A nanobody against a Donghicola aminoglycoside phosphotransferase domain protein

The target is an aminoglycoside phosphotransferase domain-containing protein from Donghicola, and the sequence used may be just one domain of it. The site is a patch of loops and helices where aromatic side chains and prolines lie among several arginines.

Target: MARRARQADADVTLNLAEAMAAFGLGDCAGAIPLGRRSWRVRSGSADWVLKLSETAQVAGLRNEARCLAALAEVECRFTESDRWAALLRPYIEGEALAAQPNAMESLSGCLARLHAQGFAFCDLTPANVIHSGGMCHLIDWEFCTPIGTKVEDMPLRPYSSGFTHPDLIWGRGLVRPEFDFFSLERAEVVPENRTHC

Starting nanobody: QVQLVESGGGLVQAGGSLRLSCAASGITSDNAAMGWYRQAPGKERELVAGIYLDTNKKYYADSVKGRFTISRDNAKNTVYLQMNSLKPEDTAVYYCAAIIAGDGQRRYWGQGTQVTVSS

Computed backbone of the complex, before any changes:
Amino acid sequence: MARRARQADADVTLNLAEAMAAFGLGDCAGAIPLGRRSWRVRSGSADWVLKLSETAQVAGLRNEARCLAALAEVECRFTESDRWAALLRPYIEGEALAAQPNAMESLSGCLARLHAQGFAFCDLTPANVIHSGGMCHLIDWEFCTPIGTKVEDMPLRPYSSGFTHPDLIWGRGLVRPEFDFFSLERAEVVPENRTHC
Amino acid sequence: QVQLVESGGGLVQAGGSLRLSCAASGITSDNAAMGWYRQAPGKERELVAGIYLDTNKKYYADSVKGRFTISRDNAKNTVYLQMNSLKPEDTAVYYCAAIIAGDGQRRYWGQGTQVTVSS
């Protein structure tokens, strides 16, 4: 366990350096960790989030890049090698809930637009929402899936305890907007504000 | 590493009862769910019952509601399926499954235990 964890950390550091070089970014020593596989990085006058995925989860990161570009209309860059894939997207500074009087209305609007485009987000949690400038920003799009897809055919399925619809967890039926409504109801009861990422 | 071991299957007459057990090892977080699937010959594997380890909330397929009960023993990290009023249609291999949040959404399976309900 400890030896494997140290080797995995060394591999992540090498892969991060390679991904930063592929994006034309500076030394990875300046990257600020945001999570296990994500970093805040600076390019020019703006901050970005670099997400790194290795072999088994590349499909999820590739799906996120596609969804950000096509559905969220977010500038992002995606690249991959034979060992890793990386996504670069804008860093979003979150705001306190008191400064976000229409946060739940904004989130409902985001979901309605997404559903009208024929997709369900499938992994709505407070951790996947950033409130900024009076607007909701959905992040971590790796499970976003066309409505009507058989749940059992999803290559990866989310499980966020207390938020994920039972049929999604257990692999039943078709992907549908009700998955996001189930999660939204749970988020409205105990909202948590993610202030960065 | 997650390991799931089922026991308690067997042959039983229609109307009878069986209790399946699934002993789990390697699950270190309550942020997980465990459940039972079954697969009859020539059919797809289907969910029978599930339980969320953090809340103890339970889920049942319509075909078994009122007849089957899922439960757990936290001290032993074991999940049970009490099957009452068994019908020939319940004949299948029963599989224990586990889902751990944040683990790439991997689904872990046991080896299965045969349940045969004779008329």
């Amino acid at each position: 366990m400890a030896r494997r964890a140290r080797q995995a950390d060394a591999d992540v550091t090498l892969n991060l350096a390679e991904a930063m070089a592929a994006f034309g970014l500076g030394d990875c020593a300046g990257a600020i960790p945001l999570g296990r596989r994500s970093w805040r990085v600076r390019s020019g006058s703006a901050d970005w989030v670099l997400k790194l995925s290795e072999t088994a989860q590349v499909a999820g990161l590739r799906n996120e890049a596609r969804c950000l570009a096509a559905l969220a209309e977010v500038e992002c860059r995606f690249t991959e090698s034979d060992r890793w894939a990386a996504l670069l997207r804008p860093y979003i500074e979150g705001e306190a809930l008191a400064a976000q009087p229409n946060a739940m209305e904004s989130l409902s609007g985001c979901l309605a637009r997404l559903h009208a485009q024929g997709f369900a987000f499938c992994d709505l949690t407070p951790a996947n929402v950033i409130h900024s400038g009076g607007m909701c920003h959905l992040i971590d799009w790796e499970f976003c899936t066309p409505i009507g897809t058989k749940v059992e055919d999803m290559p990866l399925r989310p499980y966020s305890s207390g938020f994920t619809h039972p049929d999604l967890i257990w692999g039943r039926g078709l992907v549908r907007p009700e998955f996001d409504f189930f999660s939204l109801e749970r988020a409205e009861v105990v909202p948590e504000n993610r202030t960065h990422c | 590493q997650v390991q799931l071991v089922e026991s308690g299957g067997g042959l039983v007459q229609a109307g009878g009862s069986l209790r399946l057990s699934c002993a789990a090892s390697g699950i270190t977080s309550d942020n997980a769910a465990m459940g039972w699937y079954r697969q009859a010959p020539g059919k797809e594997r289907e969910l029978v019952a599930g339980i969320y380890l953090d809340t103890n909330k339970k889920y049942y397929a319509d075909s078994v509601k009122g007849r089957f009960t899922i439960s757990r023993d936290n001290a032993k990290n074991t999940v049970y399926l009490q099957m009452n009023s068994l019908k020939p249609e319940d004949t299948a291999v029963y599989y224990c499954a586990a889902i751990i949040a944040g683990d790439g959404q991997r689904r872990y399976w046991g080896q299965g235990t045969q349940v045969t309900v004779s008329s």

Numbering runs sequentially along each chain, without antibody conventions. All structures and binding effects here are computed, and none has been tested experimentally.

At the start, all three of the nanobody's CDR loops meet the target around Tyr159, Ile169 and Trp170, and framework residues Tyr37 and Leu47 also lie against Trp170. Each step is compared with the reference, the best design so far. Swapped residues are always the binder's, and the partners named for them are the target's.

Step 1 swaps Gly102 to Ser and Gly104 to Pro in CDR3. The first glycine grazes Tyr159, the second Gln57 and Leu156. The variant is predicted to bind more weakly and has no reliable placement on the target. Losing both glycines may restrict the bends this loop can make.

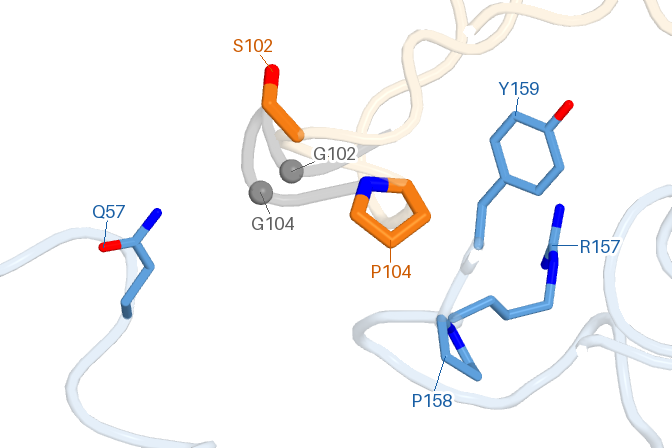
Gly102 to Ser and Gly104 to Pro overlaid on the reference pose, with old side chains gray, new ones orange and target Gln57, Arg157, Pro158 and Tyr159 blue. The close-ups each come from a single predicted structure, whose polar contacts are dashed; the text goes by what most predictions agree on, which may be fewer bonds.

Step 2 changes Ile99 to Val and Gly104 to Arg. Ile99 rests against Tyr159, Ile169 and Trp170, while Gly104 only brushes the target. Predicted binding weakens, and the pose is uncertain. Valine may underfill the hydrophobic patch, or the added charge may be unwelcome near Arg157.

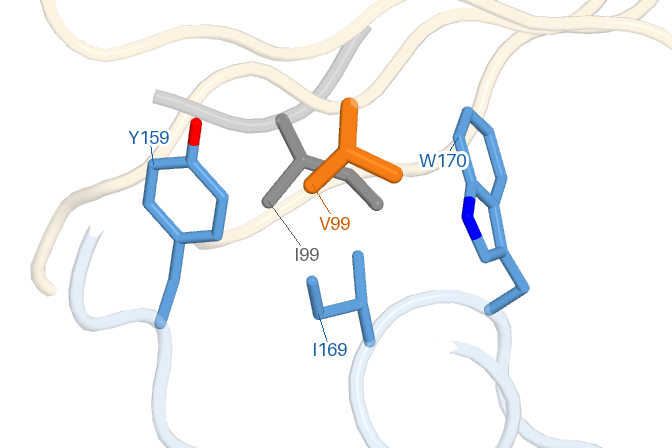
Ile99 to Val, with target Tyr159, Ile169 and Trp170.

Step 3 pairs Asp54 to Tyr in CDR2 with Arg107 to Val in CDR3. Asp54 hydrogen-bonds to Ser161; Arg107 bonds to the Ile169 backbone but sits near the like-charged Arg157. The pair is predicted to bind more weakly, without a dependable pose. Removing the repulsion apparently does not make up for the other changes.

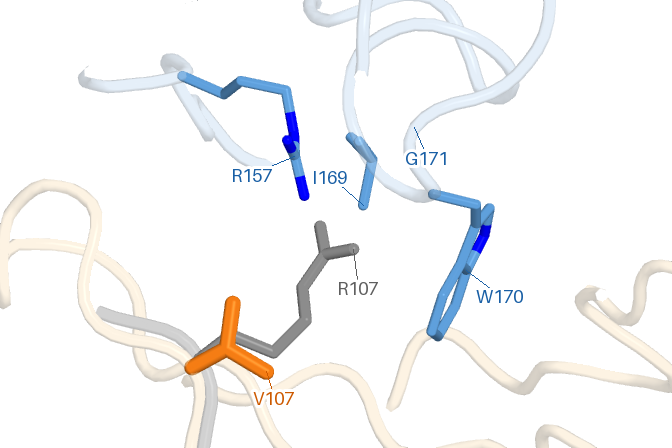
Arg107 to Val overlaid on the reference pose, with target Arg157, Ile169 and Trp170.

In step 4, Asp54 to Gln alters the partner of Ser161, and Ile99 to Trp enlarges the residue facing Tyr159, Ile169 and Trp170. Weaker binding is predicted, with no settled arrangement. An indole could be too bulky here, though the glutamine may contribute.

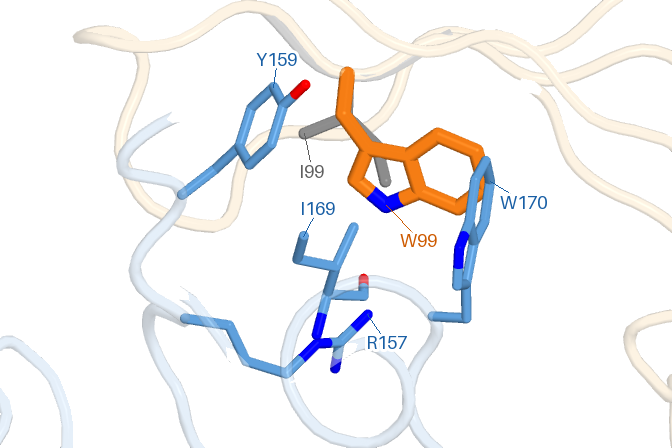
Ile99 to Trp overlaid on the reference pose, with target Tyr159, Ile169 and Trp170.

Step 5 tries Asp54 to Phe, at the Ser161 contact, and Gly104 to Asn, beside Gln57 and Leu156. Predicted binding is about the same, so the reference stays. Phe54 finds no lasting partner, but Asn104 hydrogen-bonds to Gln57. The binder's Asn31 picks up Ser161, while its Ala32 loses a backbone bond to Tyr159. Gains and losses seem to cancel, and Asp54 is evidently replaceable in this setting.

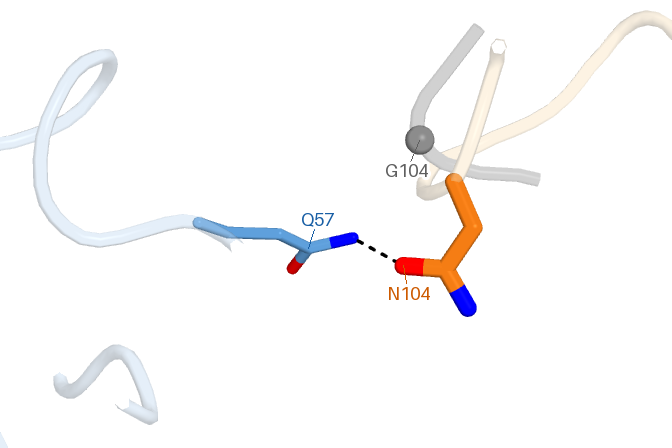
Gly104 to Asn, with target Gln57.

Step 6 makes one swap, Gly50 to Ala, where CDR2 lightly touches Trp170. This design is predicted to bind more weakly and cannot be placed with confidence. Even a methyl group may intrude on the space the tryptophan needs.

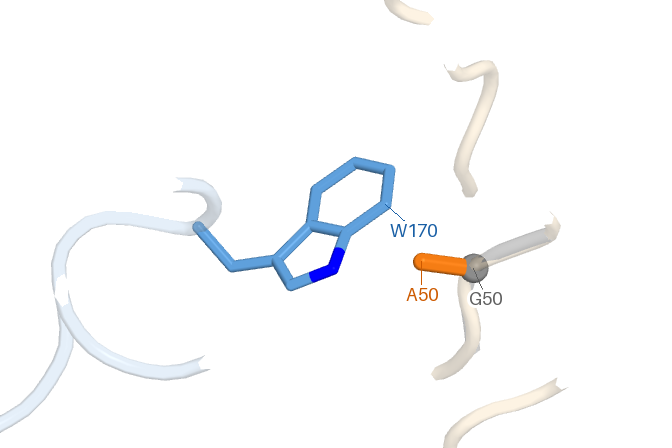
Gly50 to Ala overlaid on the reference pose, with target Trp170.

Step 7 swaps Gly35 to Asn and Ile51 to Val, both in glancing contact with Trp170. The prediction is weaker binding, with the pose in doubt. Asparagine might crowd the tryptophan, although the valine's effect cannot be separated.

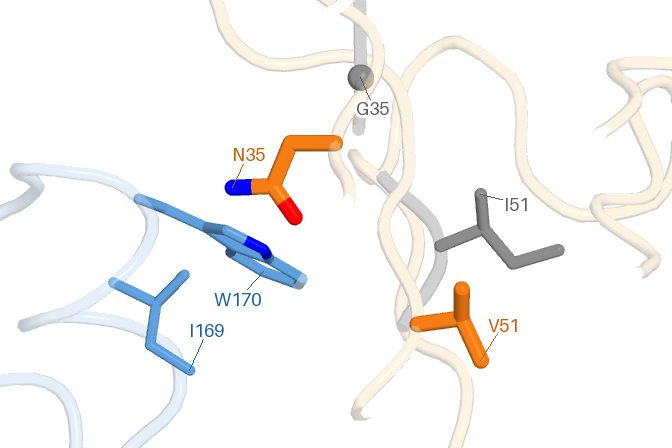
Gly35 to Asn and Ile51 to Val, with target Ile169 and Trp170.

Step 8 introduces Ala33 to Val and Ala101 to Val. Both alanines lie against Tyr159, and Ala33 also meets Trp170. The variant is expected to bind more weakly, and no clear pose emerges. A branched side chain may fit poorly at one or both positions.

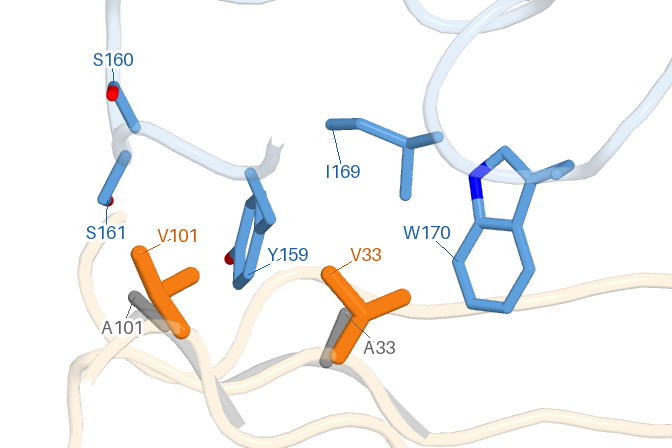
Ala33 to Val and Ala101 to Val overlaid on the reference pose, with target Tyr159, Ile169 and Trp170.

Step 9 combines Asp54 to Gly with Arg107 to Lys, changing the residues that bond to Ser161 and the Ile169 backbone. Modeled binding is weaker and the placement unreliable. Lysine keeps the charge near Arg157 but may not reproduce arginine's hydrogen bond, and glycine could loosen CDR2.

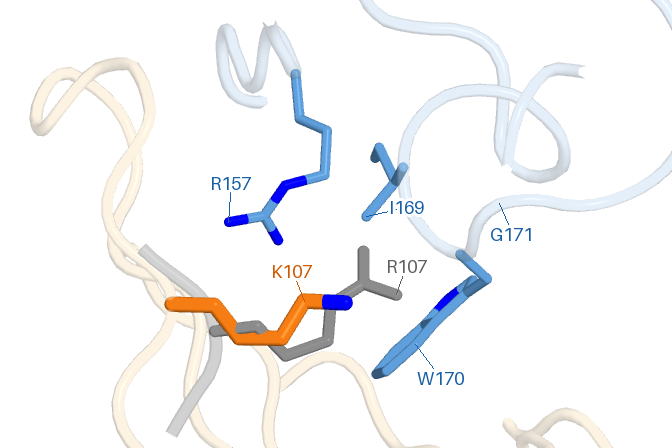
Arg107 to Lys, with target Arg157, Ile169 and Trp170.

Step 10 swaps Ala33 to Gln and Tyr59 to Trp. Ala33 sits against Tyr159 and Trp170; Tyr59 lies along Pro166 and Arg172 and hydrogen-bonds to the latter. The result is predicted to bind more weakly, with no trustworthy pose. Both swaps add bulk to existing contacts, which may force the surfaces apart.

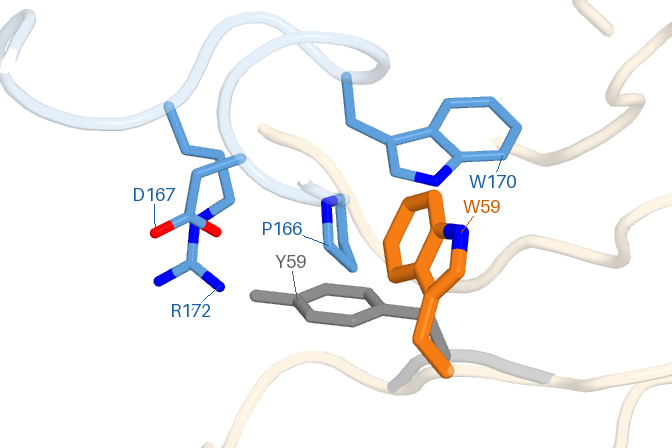
Tyr59 to Trp overlaid on the reference pose, with target Pro166, Trp170 and Arg172.

Step 11 changes Asn31 to Val and Lys57 to Tyr. Asn31 skims Tyr159 and Ser161, and Lys57 lies near the like-charged Arg186. Predicted binding is weaker and the pose unresolved. The contacts do not explain this, since little is given up and a repulsion is removed.

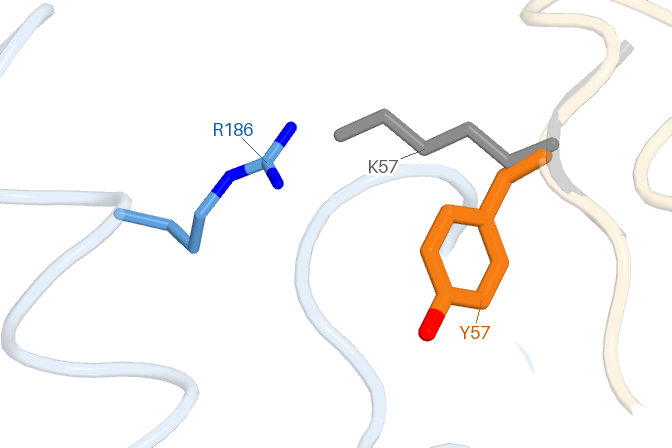
Lys57 to Tyr overlaid on the reference pose, with target Arg186.

Step 12 changes Asn31 to Arg, beside Tyr159 and Ser161, and Tyr52 to Met, against Ile169 and Trp170. The variant is predicted to bind more tightly and becomes the reference. Arg31 now lies against Ser161, Met52 adds Tyr159 to the old partners, and the binder's Tyr59 reaches Trp170. Flexible methionine may fit this patch better than a rigid ring, but arginine's longer reach could matter as much.

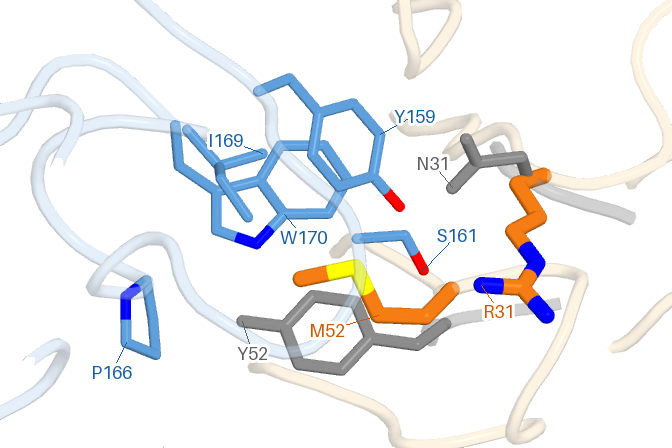
Asn31 to Arg and Tyr52 to Met, with target Tyr159, Ser161, Ile169 and Trp170.

Step 13 swaps Ile51 to Pro, at a marginal contact with Trp170. The prediction is for weaker binding, without a credible pose. Proline removes a backbone NH and probably distorts the strand leading into CDR2.

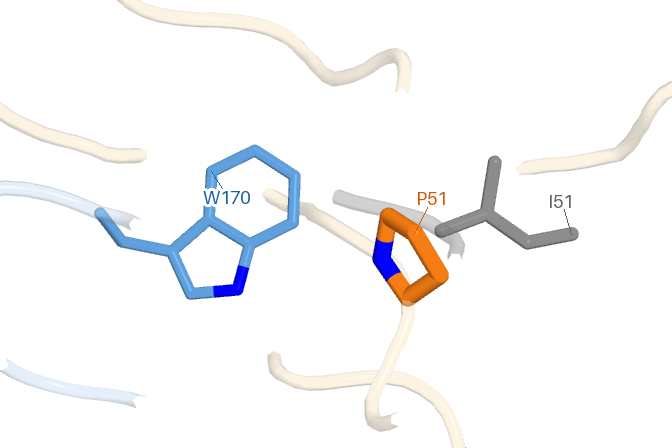
Ile51 to Pro overlaid on the reference pose, with target Trp170.

Step 14 swaps Ala101 to Tyr, where the alanine rests on Tyr159. Tighter binding is predicted, and this becomes the reference. Tyr101 lies against Pro158 and Tyr159 and hydrogen-bonds to the Ile169 backbone. The nanobody shifts: its Asp54 engages Tyr159 and its Arg107 bonds to the Glu152 backbone, while Ala33 leaves Tyr159 and Ile99 leaves Ile169. The gain could come from the ring, the new pose or both.

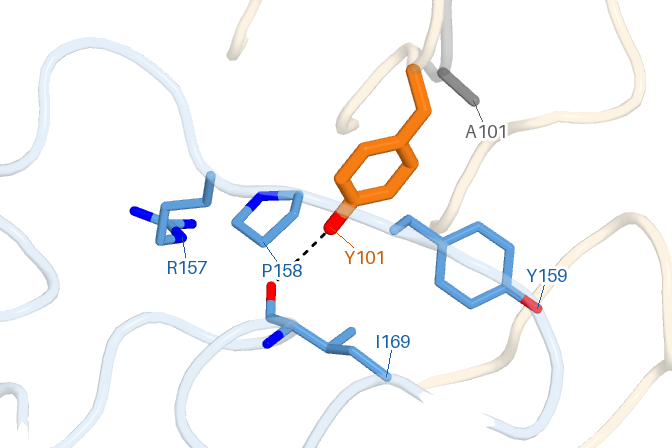
Ala101 to Tyr, with the earlier binder overlaid on the new pose, and target Pro158, Tyr159 and Ile169.

Step 15 makes Tyr101 to Gly and Asp103 to Pro. The tyrosine contacts Pro158, Tyr159 and Ile169, and Asp103 forms a salt bridge with Arg36. The design is predicted to bind more tightly, and both swaps are kept. Gly101 only grazes Tyr159, and Pro103 settles against Gln57. The binder's Ala32 recovers its backbone bond to Tyr159, which now meets Ala33 and Ile99 and loses Met52 and Asp54. Glycine and proline together may favor a loop shape worth more than the ring and salt bridge.

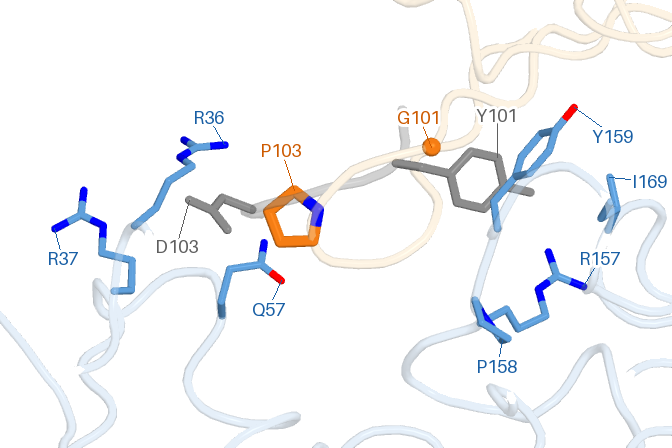
Tyr101 to Gly and Asp103 to Pro, with target Arg36, Gln57, Pro158 and Tyr159.

Step 16 tries Ala32 to Met and Ile99 to Phe. Ala32 bonds through its backbone to Tyr159, and Ile99 lies against Tyr159, Ile169 and Trp170. This variant is predicted to bind far more weakly and has no convincing pose. Extra bulk at the center of the interface is a plausible cause, from either swap.

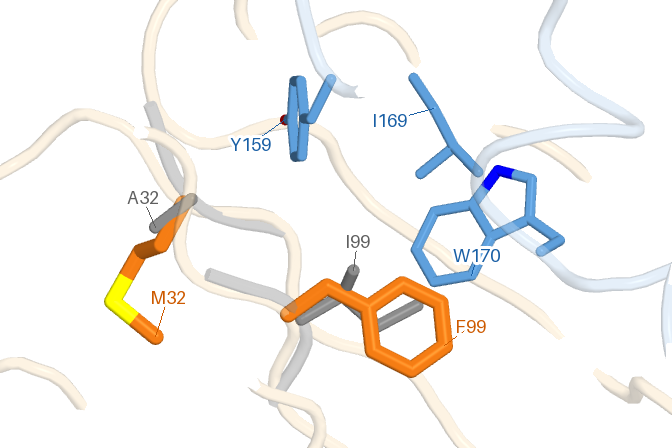
Ala32 to Met and Ile99 to Phe overlaid on the reference pose, with target Tyr159, Ile169 and Trp170.

Step 17 swaps Thr55 to Val and Gly104 to Tyr. Thr55 has no consistent partner, and Gly104 now brushes Phe143 and Arg157. Predicted binding tightens, making this the reference. Tyr104 nestles against Gln57, Phe143 and Leu156, while Val55 just reaches Ser161 and Gly162. The binder's Asp54 regains Tyr159, and Met52 loses Ile169. Covering a largely hydrophobic patch with a ring is the likelier explanation, though the tyrosine is not tested alone.

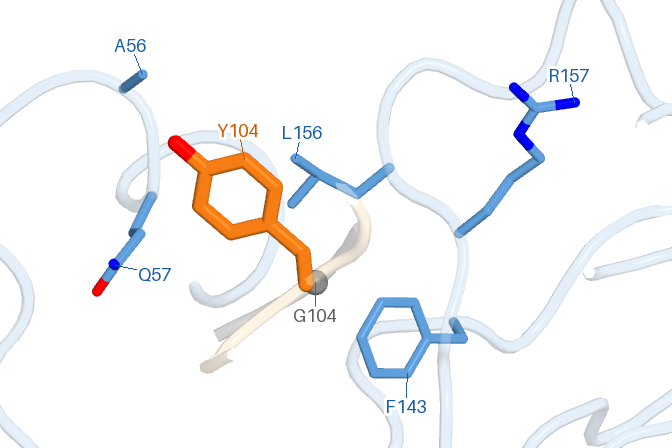
Gly104 to Tyr, with target Gln57, Phe143, Leu156 and Arg157.

Step 18 changes Arg107 to Gln, where the arginine presses against the like-charged Arg157. Predicted binding is essentially unchanged, and the swap is not kept. Gln107 makes only slight contact with Arg157, while the binder's Gln105 gains a hydrogen bond to it and loses packing with Pro158. Relief of repulsion may be offset by lost contact.

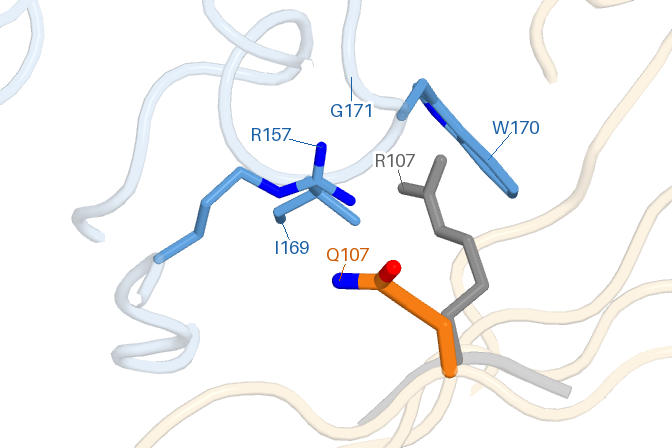
Arg107 to Gln, with target Arg157, Ile169 and Trp170.

The best design is the one from step 17, carrying Arg31, Met52, Val55, Gly101, Pro103 and Tyr104. It is predicted to bind far more tightly than the start, with a confidently modeled interface.

Final nanobody: QVQLVESGGGLVQAGGSLRLSCAASGITSDRAAMGWYRQAPGKERELVAGIMLDVNKKYYADSVKGRFTISRDNAKNTVYLQMNSLKPEDTAVYYCAAIIGGPYQRRYWGQGTQVTVSS

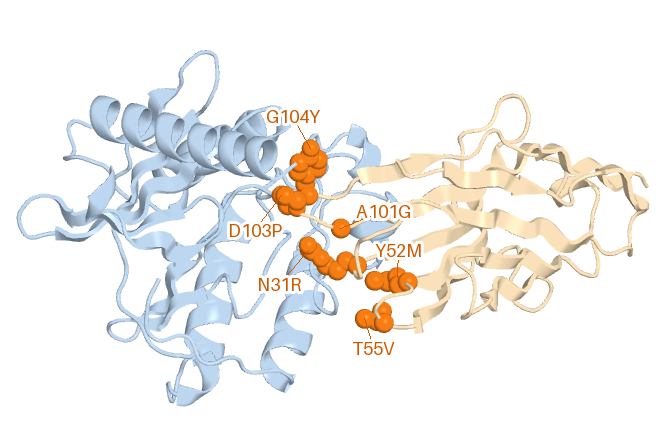
The final complex, with the target pale blue, the binder pale orange and side chains that differ from the start as orange spheres.

The predictions favor a binder that fits closely around the target's Trp170 and Tyr159. Trp170 is enclosed by the binder's Ala33, Tyr37, Leu47, Met52, Tyr59 and Ile99, a mix of small, aliphatic and aromatic side chains. Tyr159 takes packing from Ile99 and hydrogen bonds from the binder's Arg31, Asp54 and Ala32 backbone. Polar Gln105 bonds to the neighboring target backbone. At the edge, CDR3 does best with Gly101, Pro103 and an aromatic ring at 104, reaching the target's Gln57, Phe143 and Leu156.

The predictions argue against enlarging binder Gly50 or putting proline at 51. Less certainly, because the swaps came in pairs, they favor keeping positions 32, 33 and 35 small and isoleucine at 99. Removing positive charge at binder positions 57 and 107 brings no predicted gain in the variants tried, so close fit appears to matter more here than relieving those repulsions.